# Fitting a minibinder to a helix of a Vibrio BON domain

The surface this binder covers is one face of a helix, with a little of the following loop, in a BON domain-containing protein from Vibrio parahaemolyticus. Threonines, a leucine and a methionine offer nonpolar surface, flanked by positively charged lysine and arginine side chains.

The target sequence: DSKITTIVKTRLLMDTNVSGTDIDVTTENKTVTLTGKVNSDAEHDLALSIANNTNDVNKVVDKIEVVQ

The starting design, a helical minibinder of 91 residues: SEAQAQRIKSMFLSAVENDDAGAFQDIYEEAARAPIEILRLFLILGPFLLPIFQDENEPGDKAMAGLITGLKQAIARGKVALARREAEENQ

The two are predicted to dock like this:
Amino acid sequence: DSKITTIVKTRLLMDTNVSGTDIDVTTENKTVTLTGKVNSDAEHDLALSIANNTNDVNKVVDKIEVVQ
Amino acid sequence: SEAQAQRIKSMFLSAVENDDAGAFQDIYEEAARAPIEILRLFLILGPFLLPIFQDENEPGDKAMAGLITGLKQAIARGKVALARREAEENQ
């Protein structure tokens, strides 16, 4: 829960090469919800990959909007 | 260099993943002996990471409390080191 949220947020901070990315991360019952806006499909895929590859995450809820 | 920047980022991530509060001192030491641009990167990433920790901190979470304390100390040391480096660069 809070550890999962912390790791996902840290990975997004360190691994994203995205100017203007605005992603909110919340976790409940090992379900990570990603909300916000990204500037491309590549950034969208990266955010989902980061969340899905984080230990102990059972499900990722994608609420990210791609803004072009 | 880009390699040094990626190393710093990787060290931050590893510290968080392993609940290794002492690693922030190691990261500071790496950044302090690197080119000044790497020390500046450390002082950008650390203060951005700190509120992430603080927002997720819960009563009784000793691992998170340790990460917060360790990161604060490393940031403080980095600020001093940057000020010294900038004074030397102007000499």
């Amino acid at each position: 829960d809070s550890k999962i949220t912390t790791i996902v947020k840290t990975r997004l901070l360190m691994d994203t090469n995205v100017s203007g990315t605005d992603i909110d991360v919340t976790t409940e019952n090992k379900t990570v919800t990603l909300t916000g806006k990204v500037n491309s499909d590549a950034e969208h895929d990266l955010a989902l990959s980061i969340a899905n590859n984080t230990n102990d995450v059972n499900k990722v809820v994608d609420k990210i909007e791609v803004v072009q | 260099s880009e390699a040094q920047a990626q190393r710093i980022k990787s060290m931050f991530l590893s510290a968080v993943e392993n609940d290794d509060a002492g690693a922030f001192q190691d990261i500071y030491e790496e950044a302090a002996r690197a080119p000044i641009e790497i020390l500046r990167l450390f002082l950008i990433l650390g203060p951005f990471l700190l509120p992430i920790f603080q927002d997720e901190n819960e009563p009784g979470d000793k691992a998170m409390a340790g990460l917060i304390t360790g990161l604060k100390q490393a940031i403080a040391r980095g600020k001093v080191a940057l000020a010294r480096r900038e004074a030397e660069e102007n000499q």

At the start, the binder meets the target mainly through its first and third helices. A script chooses the mutations, and each variant is built on the running best and compared with it. All structures and outcomes here are computed predictions, and none has been tested in the laboratory.

## F12P and E58R

Binder Phe12, in helix 1, rests against target Met14, while binder Glu58, in a loop, grazes target Ser2. What happens when they become proline and arginine?

The variant ranks far lower and cannot be placed reliably on the target. Proline probably disturbs the helix as well as removing the ring, though the two mutations are not tested apart.

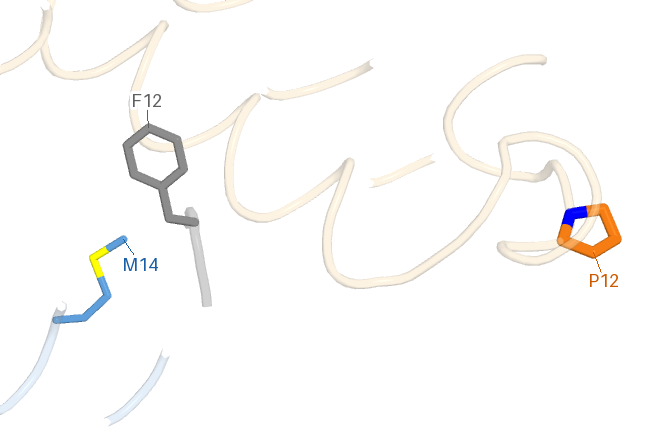
F12P near target Met14, overlaid on the earlier design's pose, with the old side chain gray, the new one orange and the target blue. The close-ups each come from a single predicted structure, whose polar contacts are dashed; only those that persist from model to model count as bonds in the text.

## F12W

Suppose binder Phe12 becomes tryptophan instead. How does a larger aromatic fare beside target Met14?

The mutation is predicted to be damaging, and the binder's position becomes uncertain. The site may suit the size of phenylalanine and leave little room for a double ring.

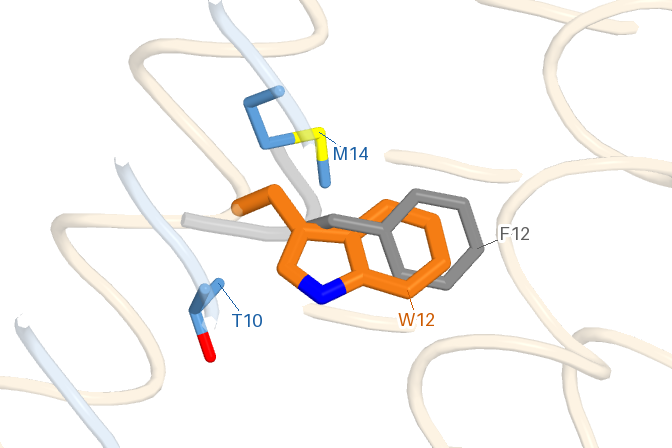
F12W with target Thr10 and Met14.

## F53Y and D61E

Binder Phe53, in helix 3, lies against target Thr6, and binder Asp61, in a loop, just reaches target Ser2. What comes of adding a hydroxyl to the ring and lengthening the acid?

This pair ranks lower. Tyr53 still meets Thr6 and Glu61 gains a hydrogen bond to Ser2, so the contacts do not explain the drop. One possibility is that the hydroxyl is costly to bury.

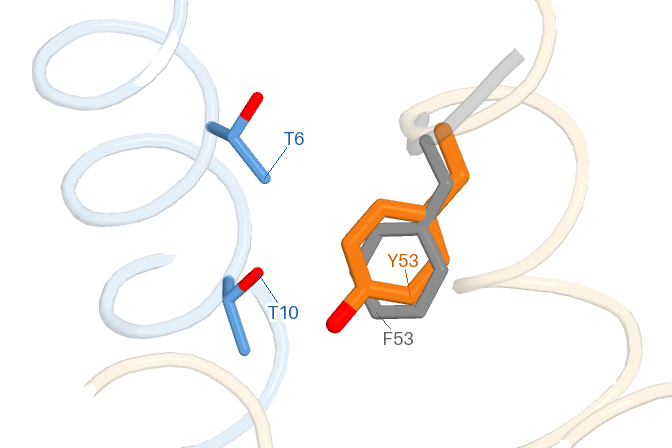
F53Y with target Thr6 and Thr10.

## T69E

Binder Thr69 sits in helix 4 with no lasting target contact. Does a negative charge there matter to a target helix rich in positive ones?

Glutamate is predicted to be tolerated, with no clear gain, and is not carried forward. It finds no steady partner, presumably being too distant.

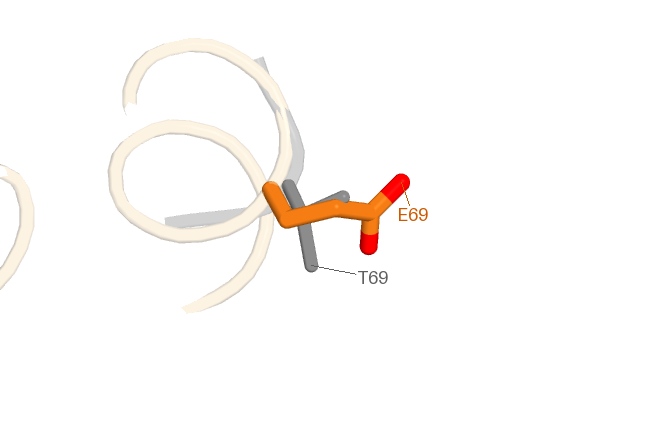
T69E, with no target residue close enough to draw.

## F53H

Can histidine stand in for the binder's Phe53 against target Thr6?

The swap is predicted to destabilize the complex severely, and no dependable arrangement emerges. Because this mutation comes alone, it shows that position 53 matters. A smaller, more polar ring is probably a poor cover for the threonine's methyl group.

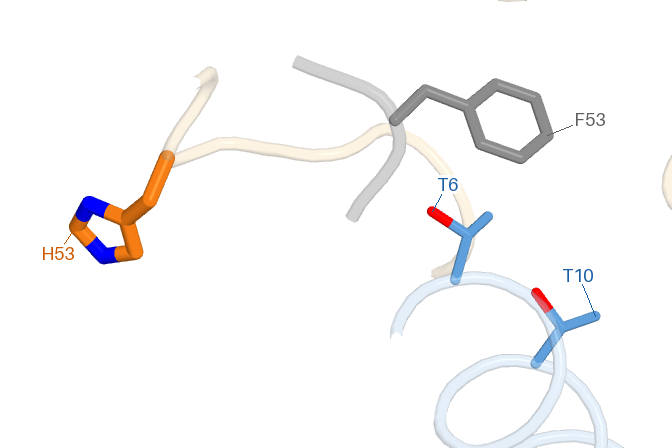
F53H, overlaid on the earlier design's pose, with target Thr6 and Thr10.

## E17H and F53Y

Binder Glu17, in helix 1, forms a salt bridge with target Arg11. What if it becomes histidine while binder Phe53, on target Thr6, becomes tyrosine?

The variant ranks much lower, with no trustworthy placement. A mostly neutral histidine is unlikely to replace the charge pair, but the tyrosine may share the blame.

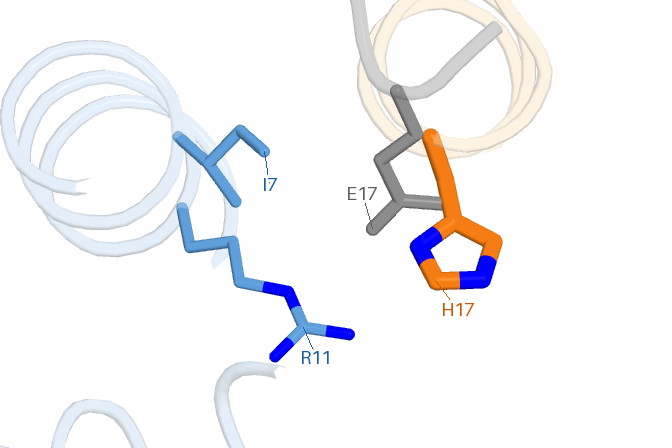
E17H with target Ile7 and Arg11.

## K9Y

In helix 1, binder Lys9 leans on target Met14. Methionine often sits beside aromatic rings, and also beside aliphatic chains, so what does tyrosine do here?

It is predicted to be highly damaging, leaving the binding geometry unresolved. The position may need a slender, flexible side chain, a positive charge, or both.

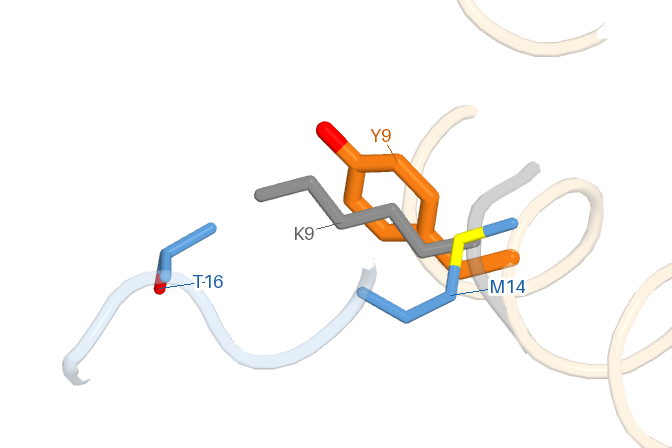
K9Y with target Met14 and Thr16.

## F48R

Binder Phe48, in helix 3, contacts target Leu13. What follows when this nonpolar ring gives way to arginine?

The variant ranks higher and becomes the running best. Arg48 keeps the Leu13 contact and also reaches target Thr21, although the salt bridge from binder Glu17 to target Arg11 is lost. Arginine plausibly suits the rim of the interface, where its carbon chain can cover leucine while its charged tip stays in water.

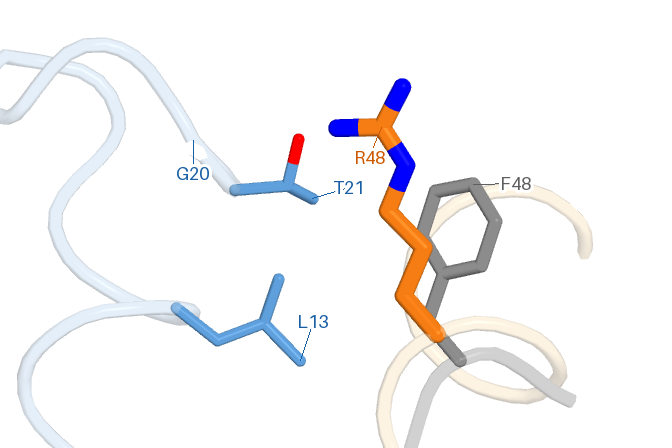
F48R with target Leu13, Gly20 and Thr21.

## F53S and E56N

In the running best, binder Phe53 covers target Thr6. Binder Glu56, a turn further along, hydrogen-bonds to target Ser2, touches Thr5 and forms a salt bridge with the target's Lys9. How do the shorter serine and asparagine compare?

Together they are predicted to destabilize the complex. Ser53 has no stable contact and Asn56 keeps only Thr5, though binder Leu13 now meets target Thr10. Losing the ring, the polar bonds or both could account for the decline.

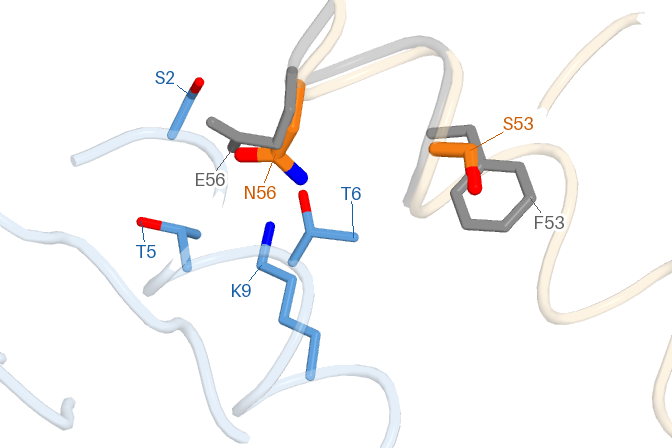
E56N and F53S with target Ser2, Thr5, Thr6 and Lys9.

## L13F and L49Y

The binder's Leu13, in helix 1, lies along target Arg11, and its Leu49, in helix 3, sits on target Thr10. What is the effect of making both aromatic?

The design ranks far lower, and its position on the target is no longer well defined. Crowding between the helices is a reasonable guess, although either ring could be responsible.

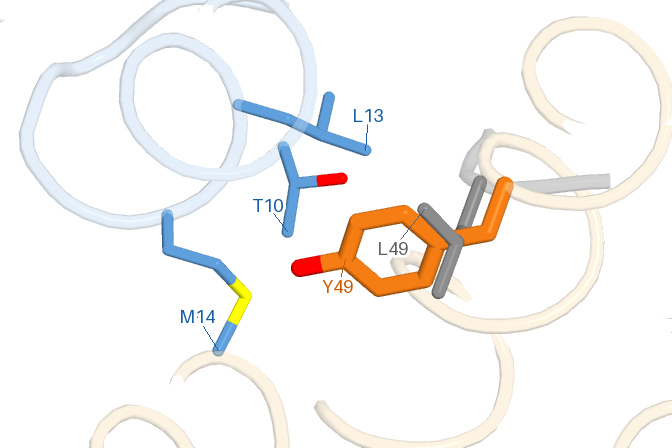
L49Y with target Thr10, Leu13 and Met14.

## K9R and P51K

Binder Lys9 touches target Met14, whereas binder Pro51, in helix 3, has no regular partner on the target. Where do arginine at 9 and lysine at 51 leave the design?

The pair is predicted to be advantageous, and both mutations join F48R in the running best. Arg9 contacts target Thr16 as well as Met14, and binder Glu17 regains its salt bridge to target Arg11. Lys51 makes no steady contact, but removing proline may firm up helix 3, so the credit cannot be assigned.

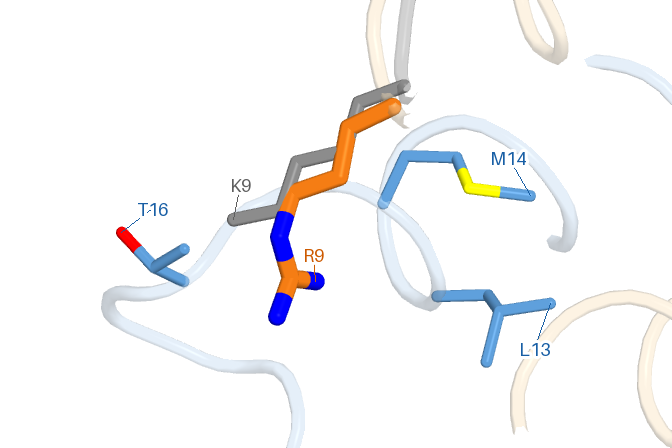
K9R with target Leu13, Met14 and Thr16.

## S14E and R77L

Neither Ser14 in the binder's helix 1 nor Arg77 in its helix 4 consistently touches the target. Do glutamate and leucine, which make the binder more negative, change its standing?

The variant ranks about level, and the running best stays. Neither new residue engages the target, which suggests that a modest charge shift outside the interface counts for little by itself.

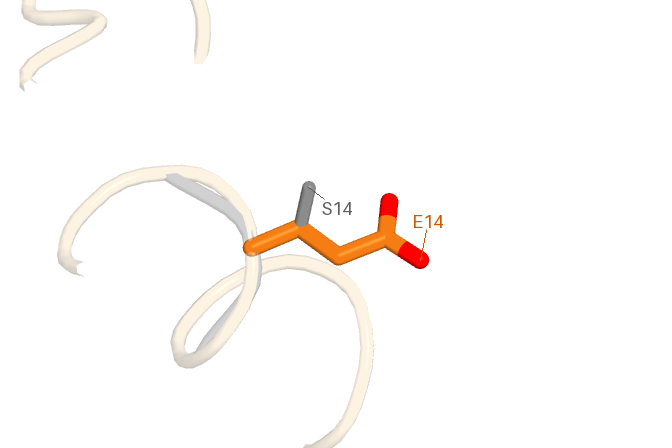
S14E, with no target residue within drawing range.

## E2R and Q4A

Binder Glu2 and Gln4 lie at the beginning of helix 1, without stable target contacts. What should be expected from arginine and alanine there?

This variant ranks higher, and both mutations are carried forward. The new residues also lack stable target contacts, so the interface offers no direct explanation. Alanine may favor the helix, but that is conjecture, and neither mutation is tested alone.

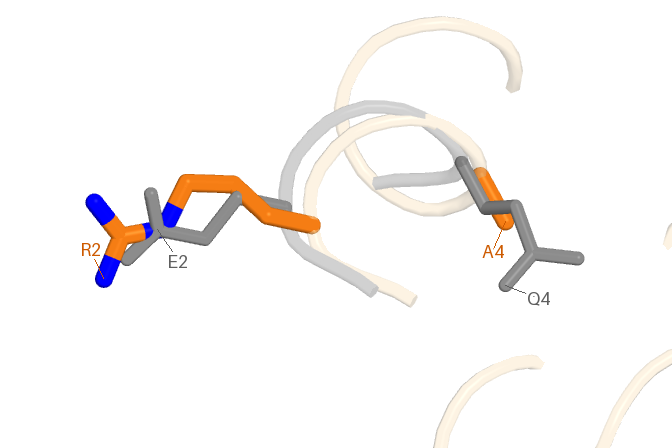
E2R and Q4A, with no target residue near enough to show.

## G46A and A87R

Binder Gly46 in helix 3 and Ala87 in helix 4 have no persistent contact with the target. How does the design respond to alanine and arginine in their places?

The mutations are predicted to be tolerated but bring no clear benefit, and are not kept. Neither adds a contact, and helix 3 may already be well enough formed with its glycine.

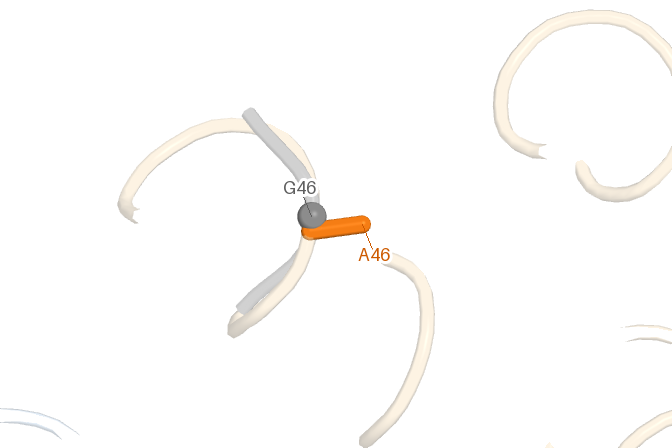
G46A, with no target residue in the immediate vicinity.

## L45E

Binder Leu45, in helix 3, now nestles against the target's Leu13 and Met14. What does glutamate do here, one turn from binder Arg48?

It is predicted to destabilize the complex. Glu45 only brushes target Leu13. Elsewhere, the binder's own Leu13 picks up target Thr10 and Met14, and its Glu17 meets target Ile7, without making up the difference. A carboxylate is probably a poor match for the nonpolar patch that leucine covers.

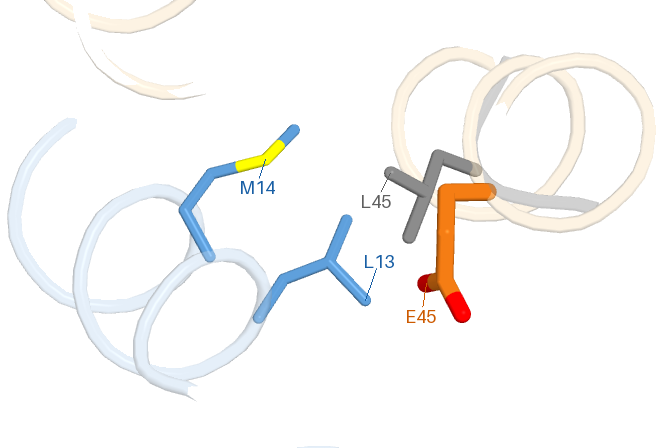
L45E with target Leu13 and Met14.

## L49I and F53Y

Binder Leu49 and Phe53 rest on target Thr10 and Thr6, respectively. Are their close relatives, isoleucine and tyrosine, interchangeable with them?

The variant ranks lower. Ile49 contacts target Met14 instead of Thr10, while Tyr53 stays on Thr6. Binder Arg9 loses a hydrogen bond to the Met14 backbone, and binder Ile52 loses touch with target Leu13. Altered branching may shift the packing, though every variant containing F53Y has ranked lower, always with a second mutation present.

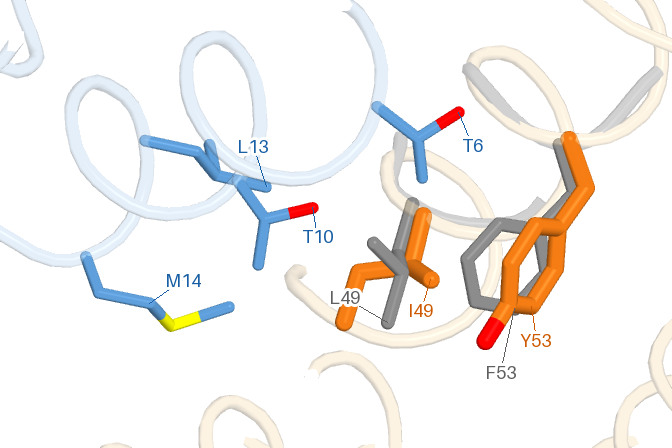
L49I and F53Y with target Thr6, Thr10, Leu13 and Met14.

## S14E and N57Q

Binder Ser14 in helix 1 and Asn57 in a loop make no sustained target contact. What happens when glutamate at 14 is paired with glutamine at 57?

The ranking hardly moves, and the running best is unchanged. Both new side chains lack a steady target partner and probably face water, where polar groups are easily accommodated.

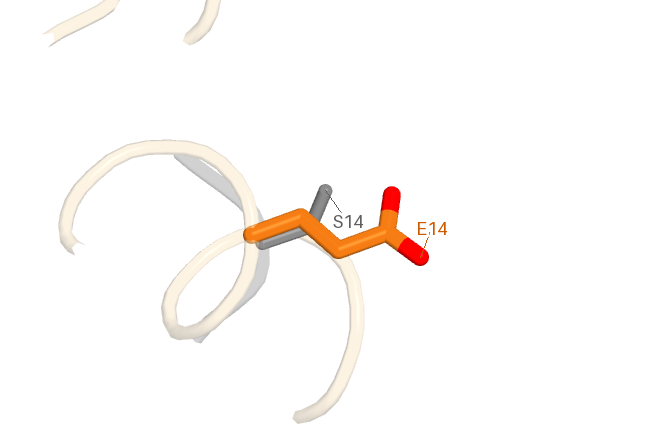
S14E, with no target residue close enough to appear.

## K62T

Binder Lys62, in helix 4, has no steady hold on the target. Does a short, uncharged threonine make a difference?

The mutation is predicted to be tolerated, ranking about the same, and is not adopted. Thr62 forms no lasting contact either, so the charge here seems dispensable.

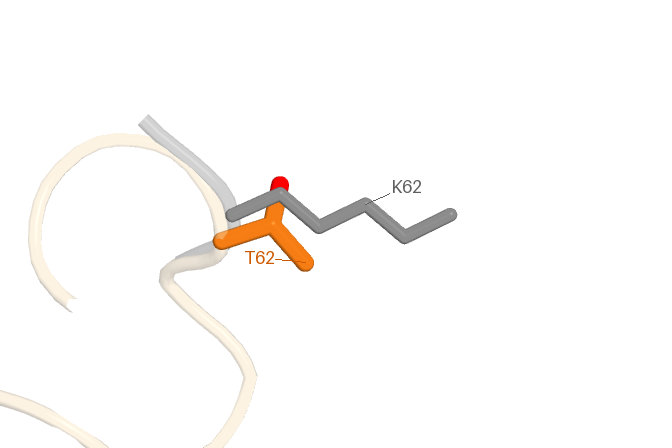
K62T, with no target residue near enough to include.

## The final design and what the target favors

The overall best carries E2R, Q4A, K9R, F48R and P51K. It ranks far higher than the starting design, and its interface is predicted with confidence.

Its sequence: SRAAAQRIRSMFLSAVENDDAGAFQDIYEEAARAPIEILRLFLILGPRLLKIFQDENEPGDKAMAGLITGLKQAIARGKVALARREAEENQ

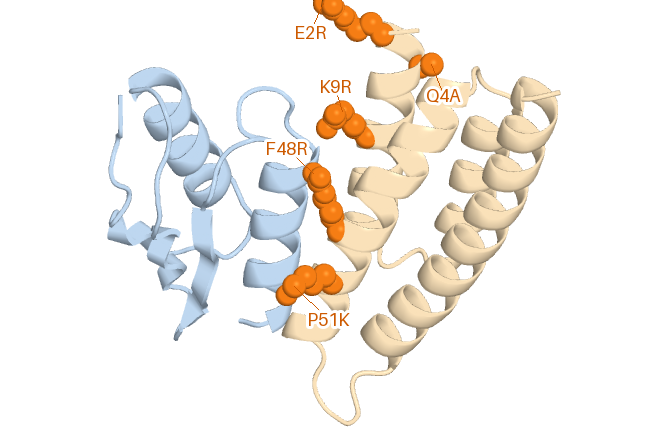
The whole final complex, with the target pale blue, the binder pale orange and the side chains that differ from the start as orange spheres.

The predictions favor a closely fitted nonpolar strip along the target helix. Binder Phe12 and Leu45 cover target Met14, binder Val16 and Leu49 cover target Thr10, and binder Ile52 and Phe53 cover target Thr6. Leu45 and Ile52 also reach the target's Leu13, while the binder's Leu13 lies against target Arg11. Single mutations give the clearest support for phenylalanine at 12 and 53 and leucine at 45.

Around that strip, the favored design uses charged side chains. Binder Arg48 lies on target Leu13, and binder Arg9 reaches target Met14 and Thr16 and hydrogen-bonds to the Met14 backbone, although only the benefit of Arg48 is isolated. Binder Glu17, Asp19 and Glu56 pair with target Arg11, Lys3 and Lys9, respectively. Mutations away from the interface are mostly neutral, though the pair at the start of helix 1 is predicted to help.

The predictions argue against polar or charged replacements in the nonpolar strip, a bulkier ring at 12 and tyrosine at 9. With less certainty, because the mutations come in pairs, they also discourage proline at 12, reshaping the leucines at 13 and 49, and giving up the acids at 17 and 56.